# An antibody Fv against the short-chain dehydrogenase TIC 32

An aspartate on a strand of the target lay at the center of this site, with aromatic side chains from the starting antibody gathered around it. The target was the rosid protein annotated as short-chain dehydrogenase TIC 32, chloroplastic-like, possibly just one domain of it. All the structures and binding outcomes here were computed, and none was measured.

Target sequence: EVTQGIDGTGFTAIVTGASSGIGAETTRVLALRGVHVIMAVRNVDAGRSVKEAILKELPSAKIDVMELDLSSMASVRKFVLDYQSSALPLNLLM

Starting Fv: VH: EVQLQESGPSLVKPSQTLSLTCSVTGDSDGYLWYNWIRKFPGNKLEYMGYIDNYGDINYNPSLESRISITRDTSKNQYYLQLNSVTTEDTATYFCARLEVFKSILYWGQGTTLTVSS VL: QAVVTQESALTTSPGETVTLTCRSSTGAVTEGHFANWVQEKPDHLFTGLIGGTSTRVPGVPARFSGSLIGDKAALTITGAQTEDEAIYFCALLSGKSFVFGGGTKLTVL

Folding the sequences together gives this model.
Amino acid sequence: EVTQGIDGTGFTAIVTGASSGIGAETTRVLALRGVHVIMAVRNVDAGRSVKEAILKELPSAKIDVMELDLSSMASVRKFVLDYQSSALPLNLLM
Amino acid sequence: EVQLQESGPSLVKPSQTLSLTCSVTGDSDGYLWYNWIRKFPGNKLEYMGYIDNYGDINYNPSLESRISITRDTSKNQYYLQLNSVTTEDTATYFCARLEVFKSILYWGQGTTLTVSS
Amino acid sequence: QAVVTQESALTTSPGETVTLTCRSSTGAVTEGHFANWVQEKPDHLFTGLIGGTSTRVPGVPARFSGSLIGDKAALTITGAQTEDEAIYFCALLSGKSFVFGGGTKLTVL
């Protein structure tokens, strides 16, 4: 989802599937607006590659990569615990 | 390896501003808090606040009127200022880096600062 | 404001298992409290041991483990060593700030 013209500073979003085409673009657009984006991806190395590509264009972007396998209940539970430890808000889940 | 080293004066007079530097080596690409913590005589620890790797800050409310945490990312340095100090601010001051999503906290060596006339 | 409480002192012997606890005045300690354990040896030598309740910091001996036991966070030392004699602090996340306990002095005799 594109939120052009909105200042996203102070907001945090989780983007699932963020290493794929639509997920990567969603990440880029949200980060452009100052949103802290958590890329929730099955393949962390692929997610890091997307993050690095975005940072080359948007050096001030706030992007972090976390592992998430939506087909695994254990992975989902671990992700939730890890996210809760950050004390970050959750304003958007995509 | 991650190393954090605190530096600054060891003695400050009452009513002045305490200023300390945390120099960090061993980069990480994760979500990081750079925390300041102090230990008073008598084993009491007080969390002072953090600045994260994006420049966002959070202060302990008890210190909010006096504290400032800043950074210089080109030097990988993190700064603590505490205004209007009294003898009650005498403590050993630590910086510590939290790798938030890895649940790992690395401590500096600490620097003792005395507030005295 | 939360108050974090630890035993003031514990004594153990080399080879024994000892458990230190950490409780919160606001209720049960959960994974969301992000419990941290740190060891202090003489001359303010602070070493992080456990973060996020149970995650061992790299390089920390395996005899140190963290868990939730009942309503408390716990640090267990399985097979205590004489060098484990130290003060152990726990910290619990409350909002965006950590609240420290008063520390447990562990004596190994």

Numbering runs sequentially along each chain, and residues without a heavy-chain or light-chain label belong to the target. The aspartate was Asp64. The heavy chain covered its strand and the neighboring His36, with salt bridges from heavy-chain Asp29 to Arg48 and heavy-chain Asp56 to Lys62. The light chain met the helix carrying Leu81 and Ser85.

Each candidate was built on the best design so far, the parent, and compared with it.

## 1. Heavy-chain Y54V

Heavy-chain Tyr54, in CDR-H2, packed against His36, Lys62 and Asp64, and hydrogen-bonded to Asp64 and the Ile63 backbone. With valine there, the candidate scored far below the parent and had no reliable pose. Valine has neither a broad ring nor a hydroxyl, so it probably could not hold this strand.

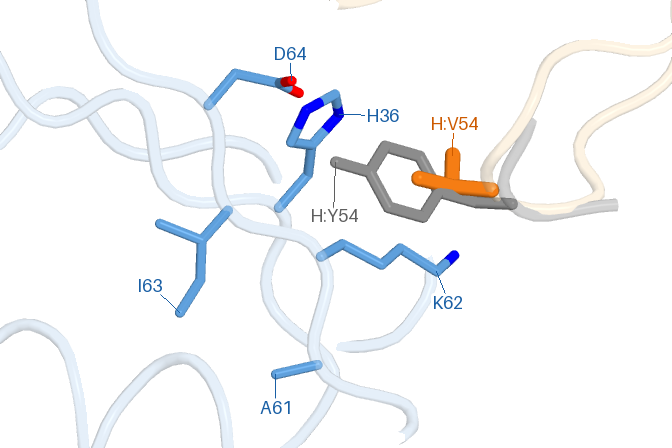
Heavy-chain Y54V laid onto the parent's pose near His36, Lys62, Ile63 and Asp64, with the old side chain gray, the new one orange and target residues blue. Throughout, dashed lines are the polar contacts of just the one model drawn; the discussion ignores those that don't recur across predictions.

## 2. Heavy-chain Y31L and F101L

Heavy-chain Tyr31 lay against His36 and Leu88, its backbone hydrogen-bonded to Asp64, while heavy-chain Phe101 touched Asp64, Met66 and Ser86. Predicted affinity was far lower with both turned to leucine. No convincing complex emerged. Leucine may have offered too little flat surface, though neither swap could be blamed separately.

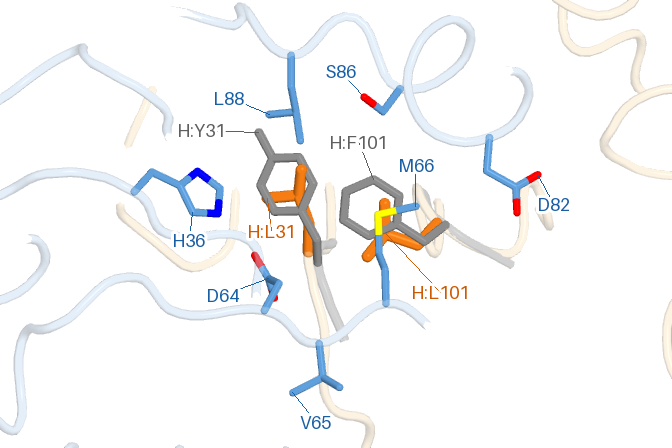
Heavy-chain Y31L and F101L among His36, Asp64, Met66, Ser86 and Leu88.

## 3. Heavy-chain G30A and F101W

Heavy-chain Gly30 only grazed Asp64, and heavy-chain Phe101, in CDR-H3, rested on Asp64, Met66 and Ser86. The modelled interface improved, and this candidate became the parent.

The alanine still hardly met the target. The tryptophan kept the old contacts, reached Ile38 and Asp82, and hydrogen-bonded to the Asp82 backbone. Heavy-chain Trp33 also settled on Ser86, light-chain Leu93 on Ser85 and light-chain Lys96 on Ala87. The larger ring may have helped, but the credit belonged to the pair.

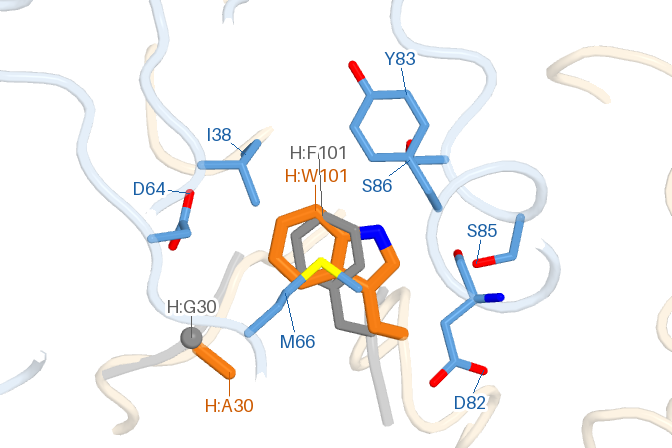
Heavy-chain G30A and F101W, with Ile38, Asp64, Met66, Asp82 and Ser86.

## 4. Heavy-chain A30G

This swap removed the methyl group of heavy-chain Ala30, a residue that just brushed Asp64. The candidate was predicted to bind worse, so alanine stayed.

Glycine was equally peripheral. Heavy-chain Trp101 gained contacts, but heavy-chain Trp33 left Ser86, heavy-chain Tyr54 stopped packing on Asp64, and the heavy-chain Val100 backbone lost a hydrogen bond to Ser85. Alanine apparently helped indirectly in this parent, perhaps by steadying CDR-H1.

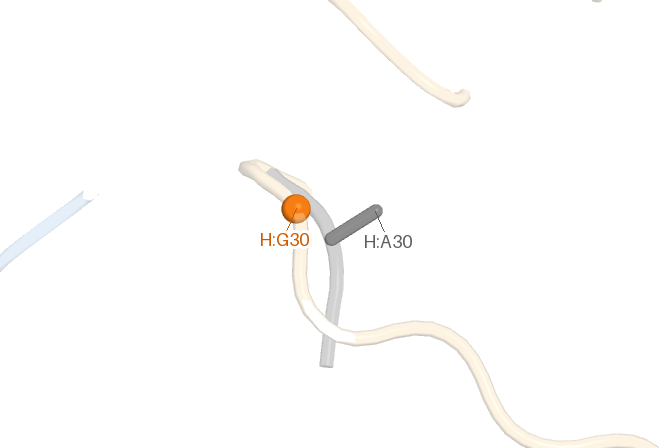
Heavy-chain A30G, with no target residue close enough to be drawn.

## 5. Light-chain F34L

Light-chain Phe34, in CDR-L1, spanned Leu81, Gln84 and Ser85 on the helix. Leucine was predicted to diminish binding sharply. It touched only Ser85, while heavy-chain Trp101 traded Asp64 for Tyr83. A flat ring seemed to cover this helix surface better than a branched side chain.

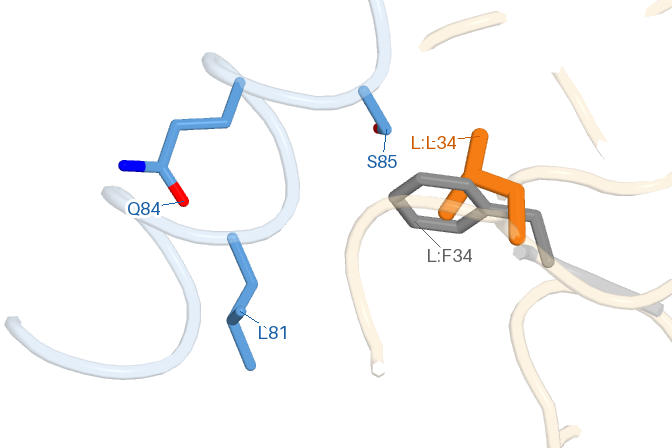
Light-chain F34L beside Leu81, Gln84 and Ser85.

## 6. Heavy-chain Y54L and light-chain L93I

Heavy-chain Tyr54 supplied packing and hydrogen bonds around Asp64, and light-chain Leu93 leaned on Ser85. The modelled interface deteriorated severely, leaving no trustworthy pose. Given the valine result, losing the tyrosine was the likelier cause, although the isoleucine was never tested alone.

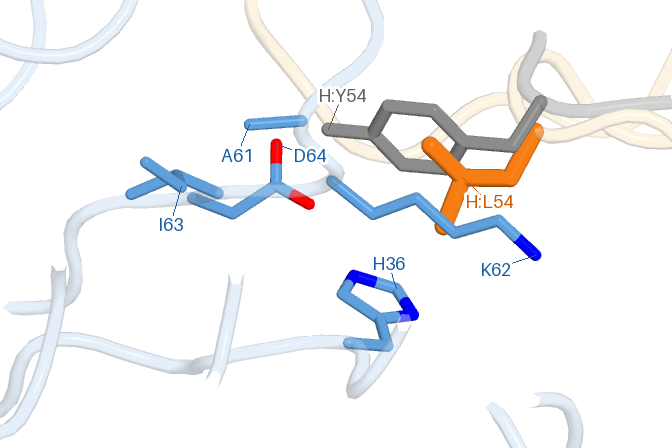
Heavy-chain Y54L laid onto the parent's pose, near His36, Lys62, Ile63 and Asp64.

## 7. Light-chain F34M and G95K

Light-chain Phe34 covered Leu81, Gln84 and Ser85, whereas light-chain Gly95 skimmed Ala87. This candidate scored far below the parent.

Methionine, like leucine, held only Ser85, and the lysine found no stable partner. Heavy-chain Trp33 and Val100 also lost contacts with the helix. The echo of candidate 5 pointed toward the missing ring, without clearing the lysine.

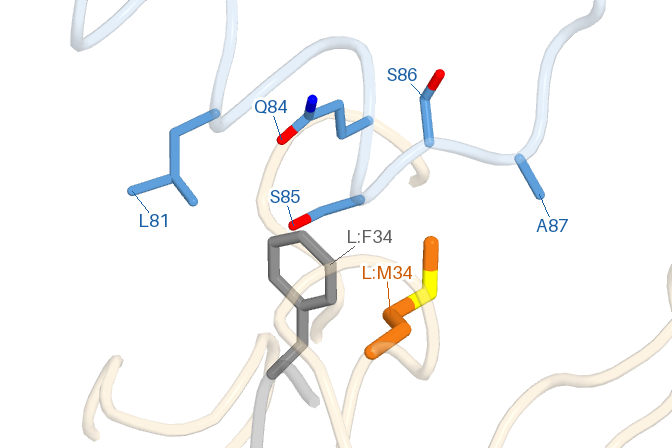
Light-chain F34M, with Leu81, Gln84, Ser85, Ser86 and Ala87.

## 8. Heavy-chain W33R

Heavy-chain Trp33 packed on Ser86 at the end of the helix. Arginine was predicted to boost binding and was carried forward.

It kept that packing and added a hydrogen bond to the Ser86 backbone, while heavy-chain Trp101 picked up Tyr83. The C-terminal end of a helix exposes carbonyl oxygens, which plausibly suited a long, positively charged hydrogen-bond donor.

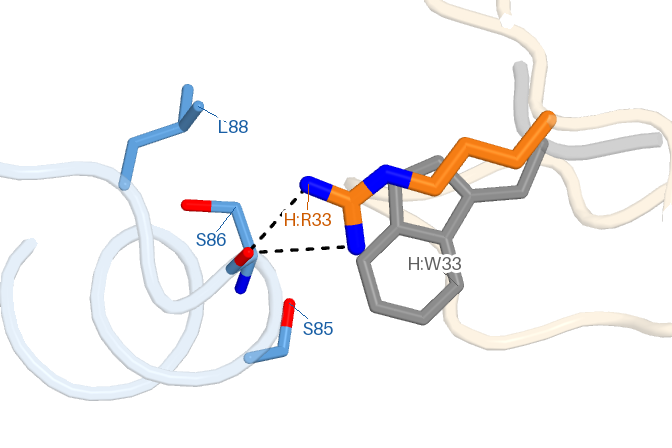
Heavy-chain W33R near Ser85, Ser86 and Leu88.

## 9. Heavy-chain Y31L and R33K

In the new parent, heavy-chain Tyr31 packed on His36, Asp64 and Leu88, and heavy-chain Arg33 both packed on and hydrogen-bonded to Ser86. Predicted affinity was much lower after these swaps.

Lysine preserved the hydrogen bond but not the packing. Leucine lost His36 and only skimmed Asp64, Ser86 and Leu88. Either loss could have mattered, and keeping the charge and hydrogen bond was evidently not enough.

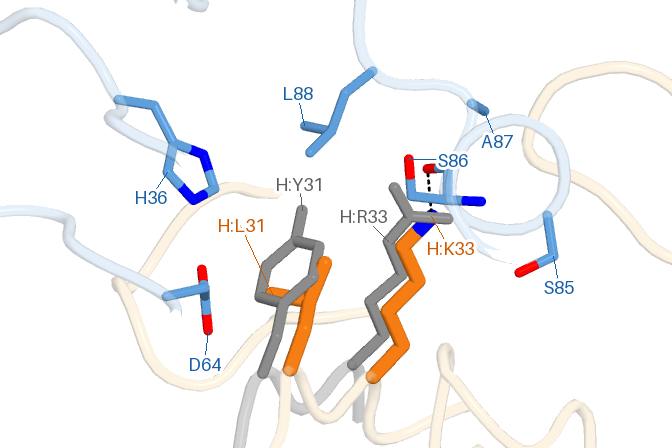
Heavy-chain Y31L and R33K, with His36, Asp64, Ser86 and Leu88.

## 10. Heavy-chain R33E and Y54W

Heavy-chain Arg33 engaged the Ser86 backbone, and heavy-chain Tyr54 engaged His36 and the strand from Lys62 to Asp64. The candidate was predicted to bind far worse, and its placement was uncertain. Glutamate cannot ordinarily donate a hydrogen bond to a carbonyl, and tryptophan is bulkier than tyrosine and lacks its hydroxyl. Either change might have been responsible.

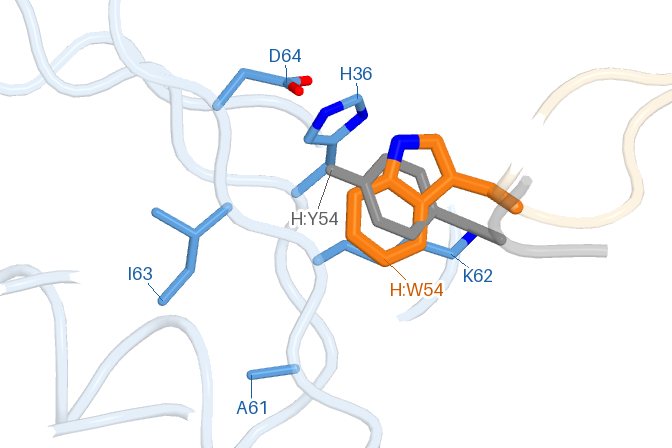
Heavy-chain Y54W beside His36, Lys62, Ile63 and Asp64.

## 11. Heavy-chain R33A and light-chain G32S

Heavy-chain Arg33 held Ser86, while light-chain Gly32 made only glancing contact with Leu81. Here the modelled interface deteriorated greatly, with no dependable pose. Alanine was probably too short to reach the helix end, though a contribution from the serine could not be excluded.

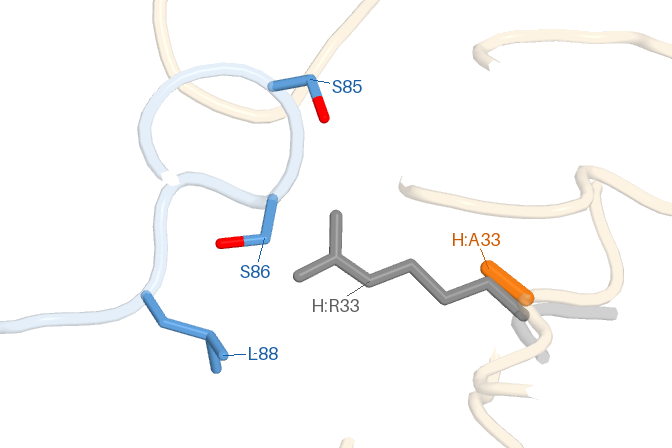
Heavy-chain R33A near Ser85, Ser86 and Leu88.

## 12. Heavy-chain Y31S and light-chain F34Y

Heavy-chain Tyr31 sat on His36, Asp64 and Leu88, and light-chain Phe34 on Leu81, Gln84 and Ser85. The pair scored far below the parent and yielded no credible complex. Serine removed a large packing surface, and the tyrosine's added hydroxyl may have crowded the helix, but these effects could not be separated.

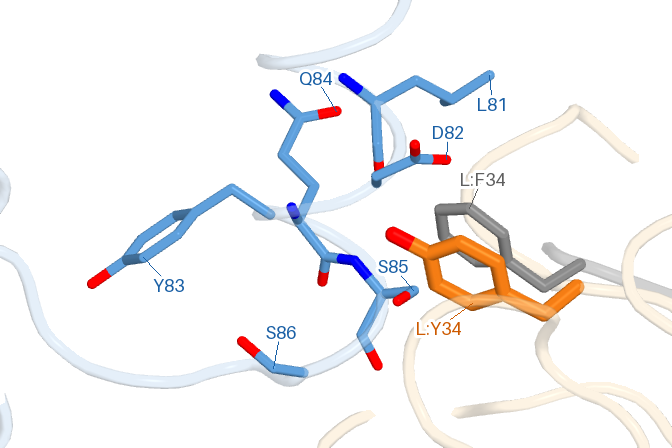
Light-chain F34Y laid onto the parent's pose, beside the stretch from Leu81 to Ser86.

## 13. Heavy-chain W101F and light-chain F34H

Heavy-chain Trp101 nestled among Ile38, Met66, Asp82, Tyr83 and Ser86, and light-chain Phe34 lay along Leu81, Gln84 and Ser85. Together the swaps were predicted to bind better, giving a new parent.

Phenylalanine kept all the tryptophan's partners. Histidine gave up Gln84 but packed on Leu81 and Ser85 and hydrogen-bonded to the Leu81 backbone. Heavy-chain Tyr31 left Leu88 and regained its backbone hydrogen bond to Asp64. A compact ring with a donor may have suited the helix, although neither swap was isolated.

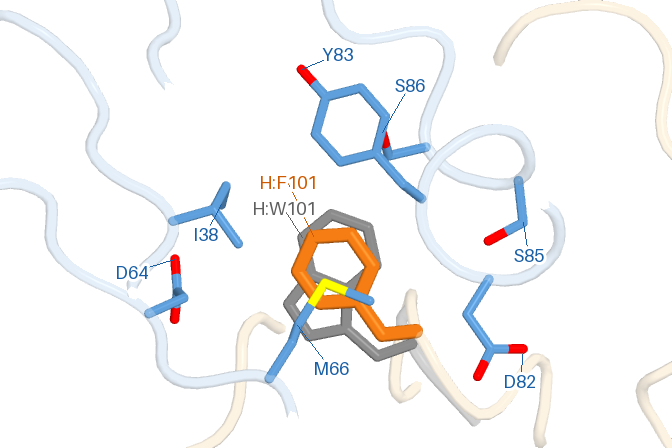
Heavy-chain W101F among Ile38, Met66, Asp82, Tyr83 and Ser86.

## 14. Heavy-chain A30G and light-chain E31D

Heavy-chain Ala30 was at the fringe of Asp64, and light-chain Glu31 packed on Leu81. Predicted affinity was essentially unchanged, so the parent stood.

Both replacements kept those contacts, and heavy-chain Phe101 added Asp64. The contacts did not explain why glycine was tolerated here but not in candidate 4. The different parent or the accompanying aspartate may have mattered.

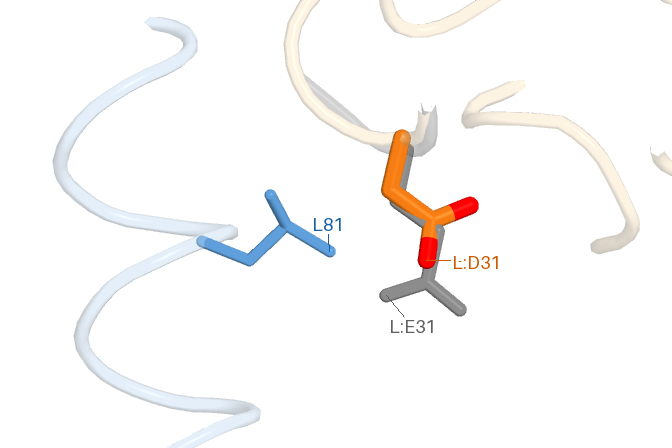
Light-chain E31D next to Leu81.

## 15. Heavy-chain A30N

Heavy-chain Ala30, still scarcely touching Asp64, became asparagine. The candidate scored about level with the parent, and alanine was retained. Asparagine made no new contact, suggesting that this side chain had little direct role in the interface.

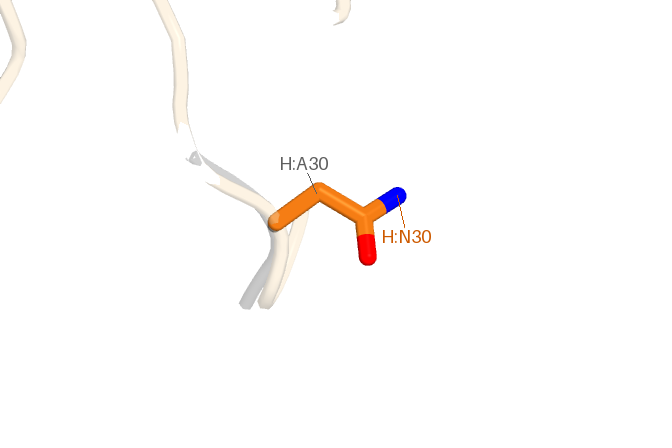
Heavy-chain A30N, with no target residue near enough to appear.

## 16. Light-chain G32I

Light-chain Gly32 lay just within reach of Leu81. Isoleucine left predicted binding about the same and was not adopted. Its backbone hydrogen-bonded to Gln84, and light-chain Glu31 formed a salt bridge with Arg77. Such polar contacts at the rim may have gained little over contact with water.

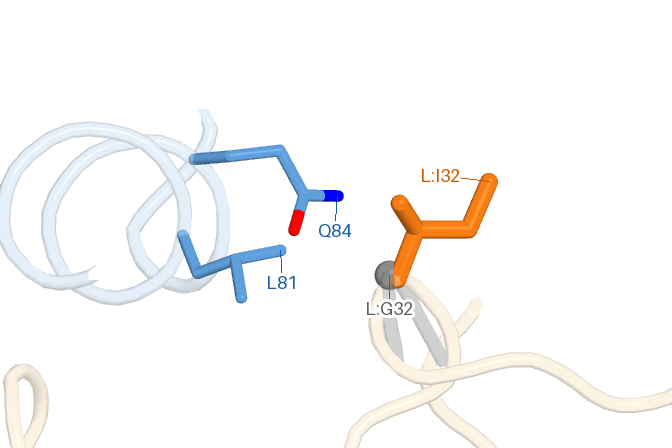
Light-chain G32I near Leu81 and Gln84.

## The resulting design

Candidate 13 was the best overall. It differed from the start by heavy-chain G30A and W33R and light-chain F34H, with heavy-chain position 101 back at phenylalanine. It was predicted to bind far better than the starting Fv, with a confidently modelled interface.

Final Fv: VH: EVQLQESGPSLVKPSQTLSLTCSVTGDSDAYLRYNWIRKFPGNKLEYMGYIDNYGDINYNPSLESRISITRDTSKNQYYLQLNSVTTEDTATYFCARLEVFKSILYWGQGTTLTVSS VL: QAVVTQESALTTSPGETVTLTCRSSTGAVTEGHHANWVQEKPDHLFTGLIGGTSTRVPGVPARFSGSLIGDKAALTITGAQTEDEAIYFCALLSGKSFVFGGGTKLTVL

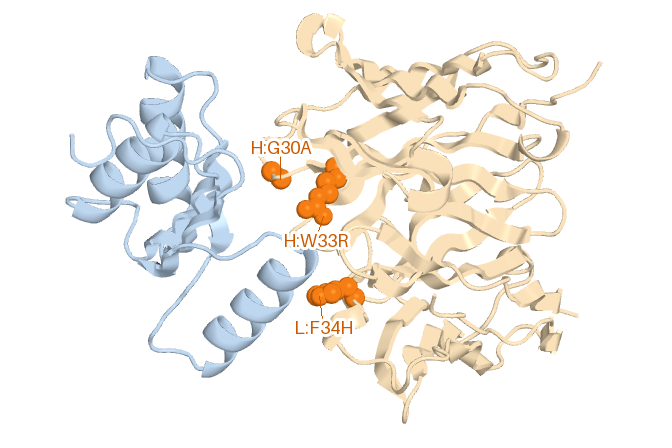
The whole final complex, with the target pale blue, the binder pale orange and side chains that differ from the start as orange spheres.

## What the target wanted

Around His36 and Asp64, the predictions favored tyrosines at heavy-chain positions 54 and 31, the first offering a ring and hydroxyl, the second a ring and a backbone hydrogen bond. Heavy-chain Asp29 and Asp56 paired with Arg48 and Lys62, though neither was varied. Between the strands and helix, heavy-chain position 101 accommodated either phenylalanine or tryptophan.

Along the helix, the predictions favored side chains that both packed and hydrogen-bonded to the target's backbone: arginine at heavy-chain position 33 for Ser86, and histidine at light-chain position 34 for Leu81, the latter seen only in a paired swap. Heavy-chain position 30 and light-chain positions 31 and 32 looked more forgiving in the final design.

The clearest thing to avoid was replacing an interface ring with an aliphatic side chain. Every candidate that gave up heavy-chain Tyr31, Tyr54 or Arg33 was predicted to bind far worse, although most of those carried a second swap.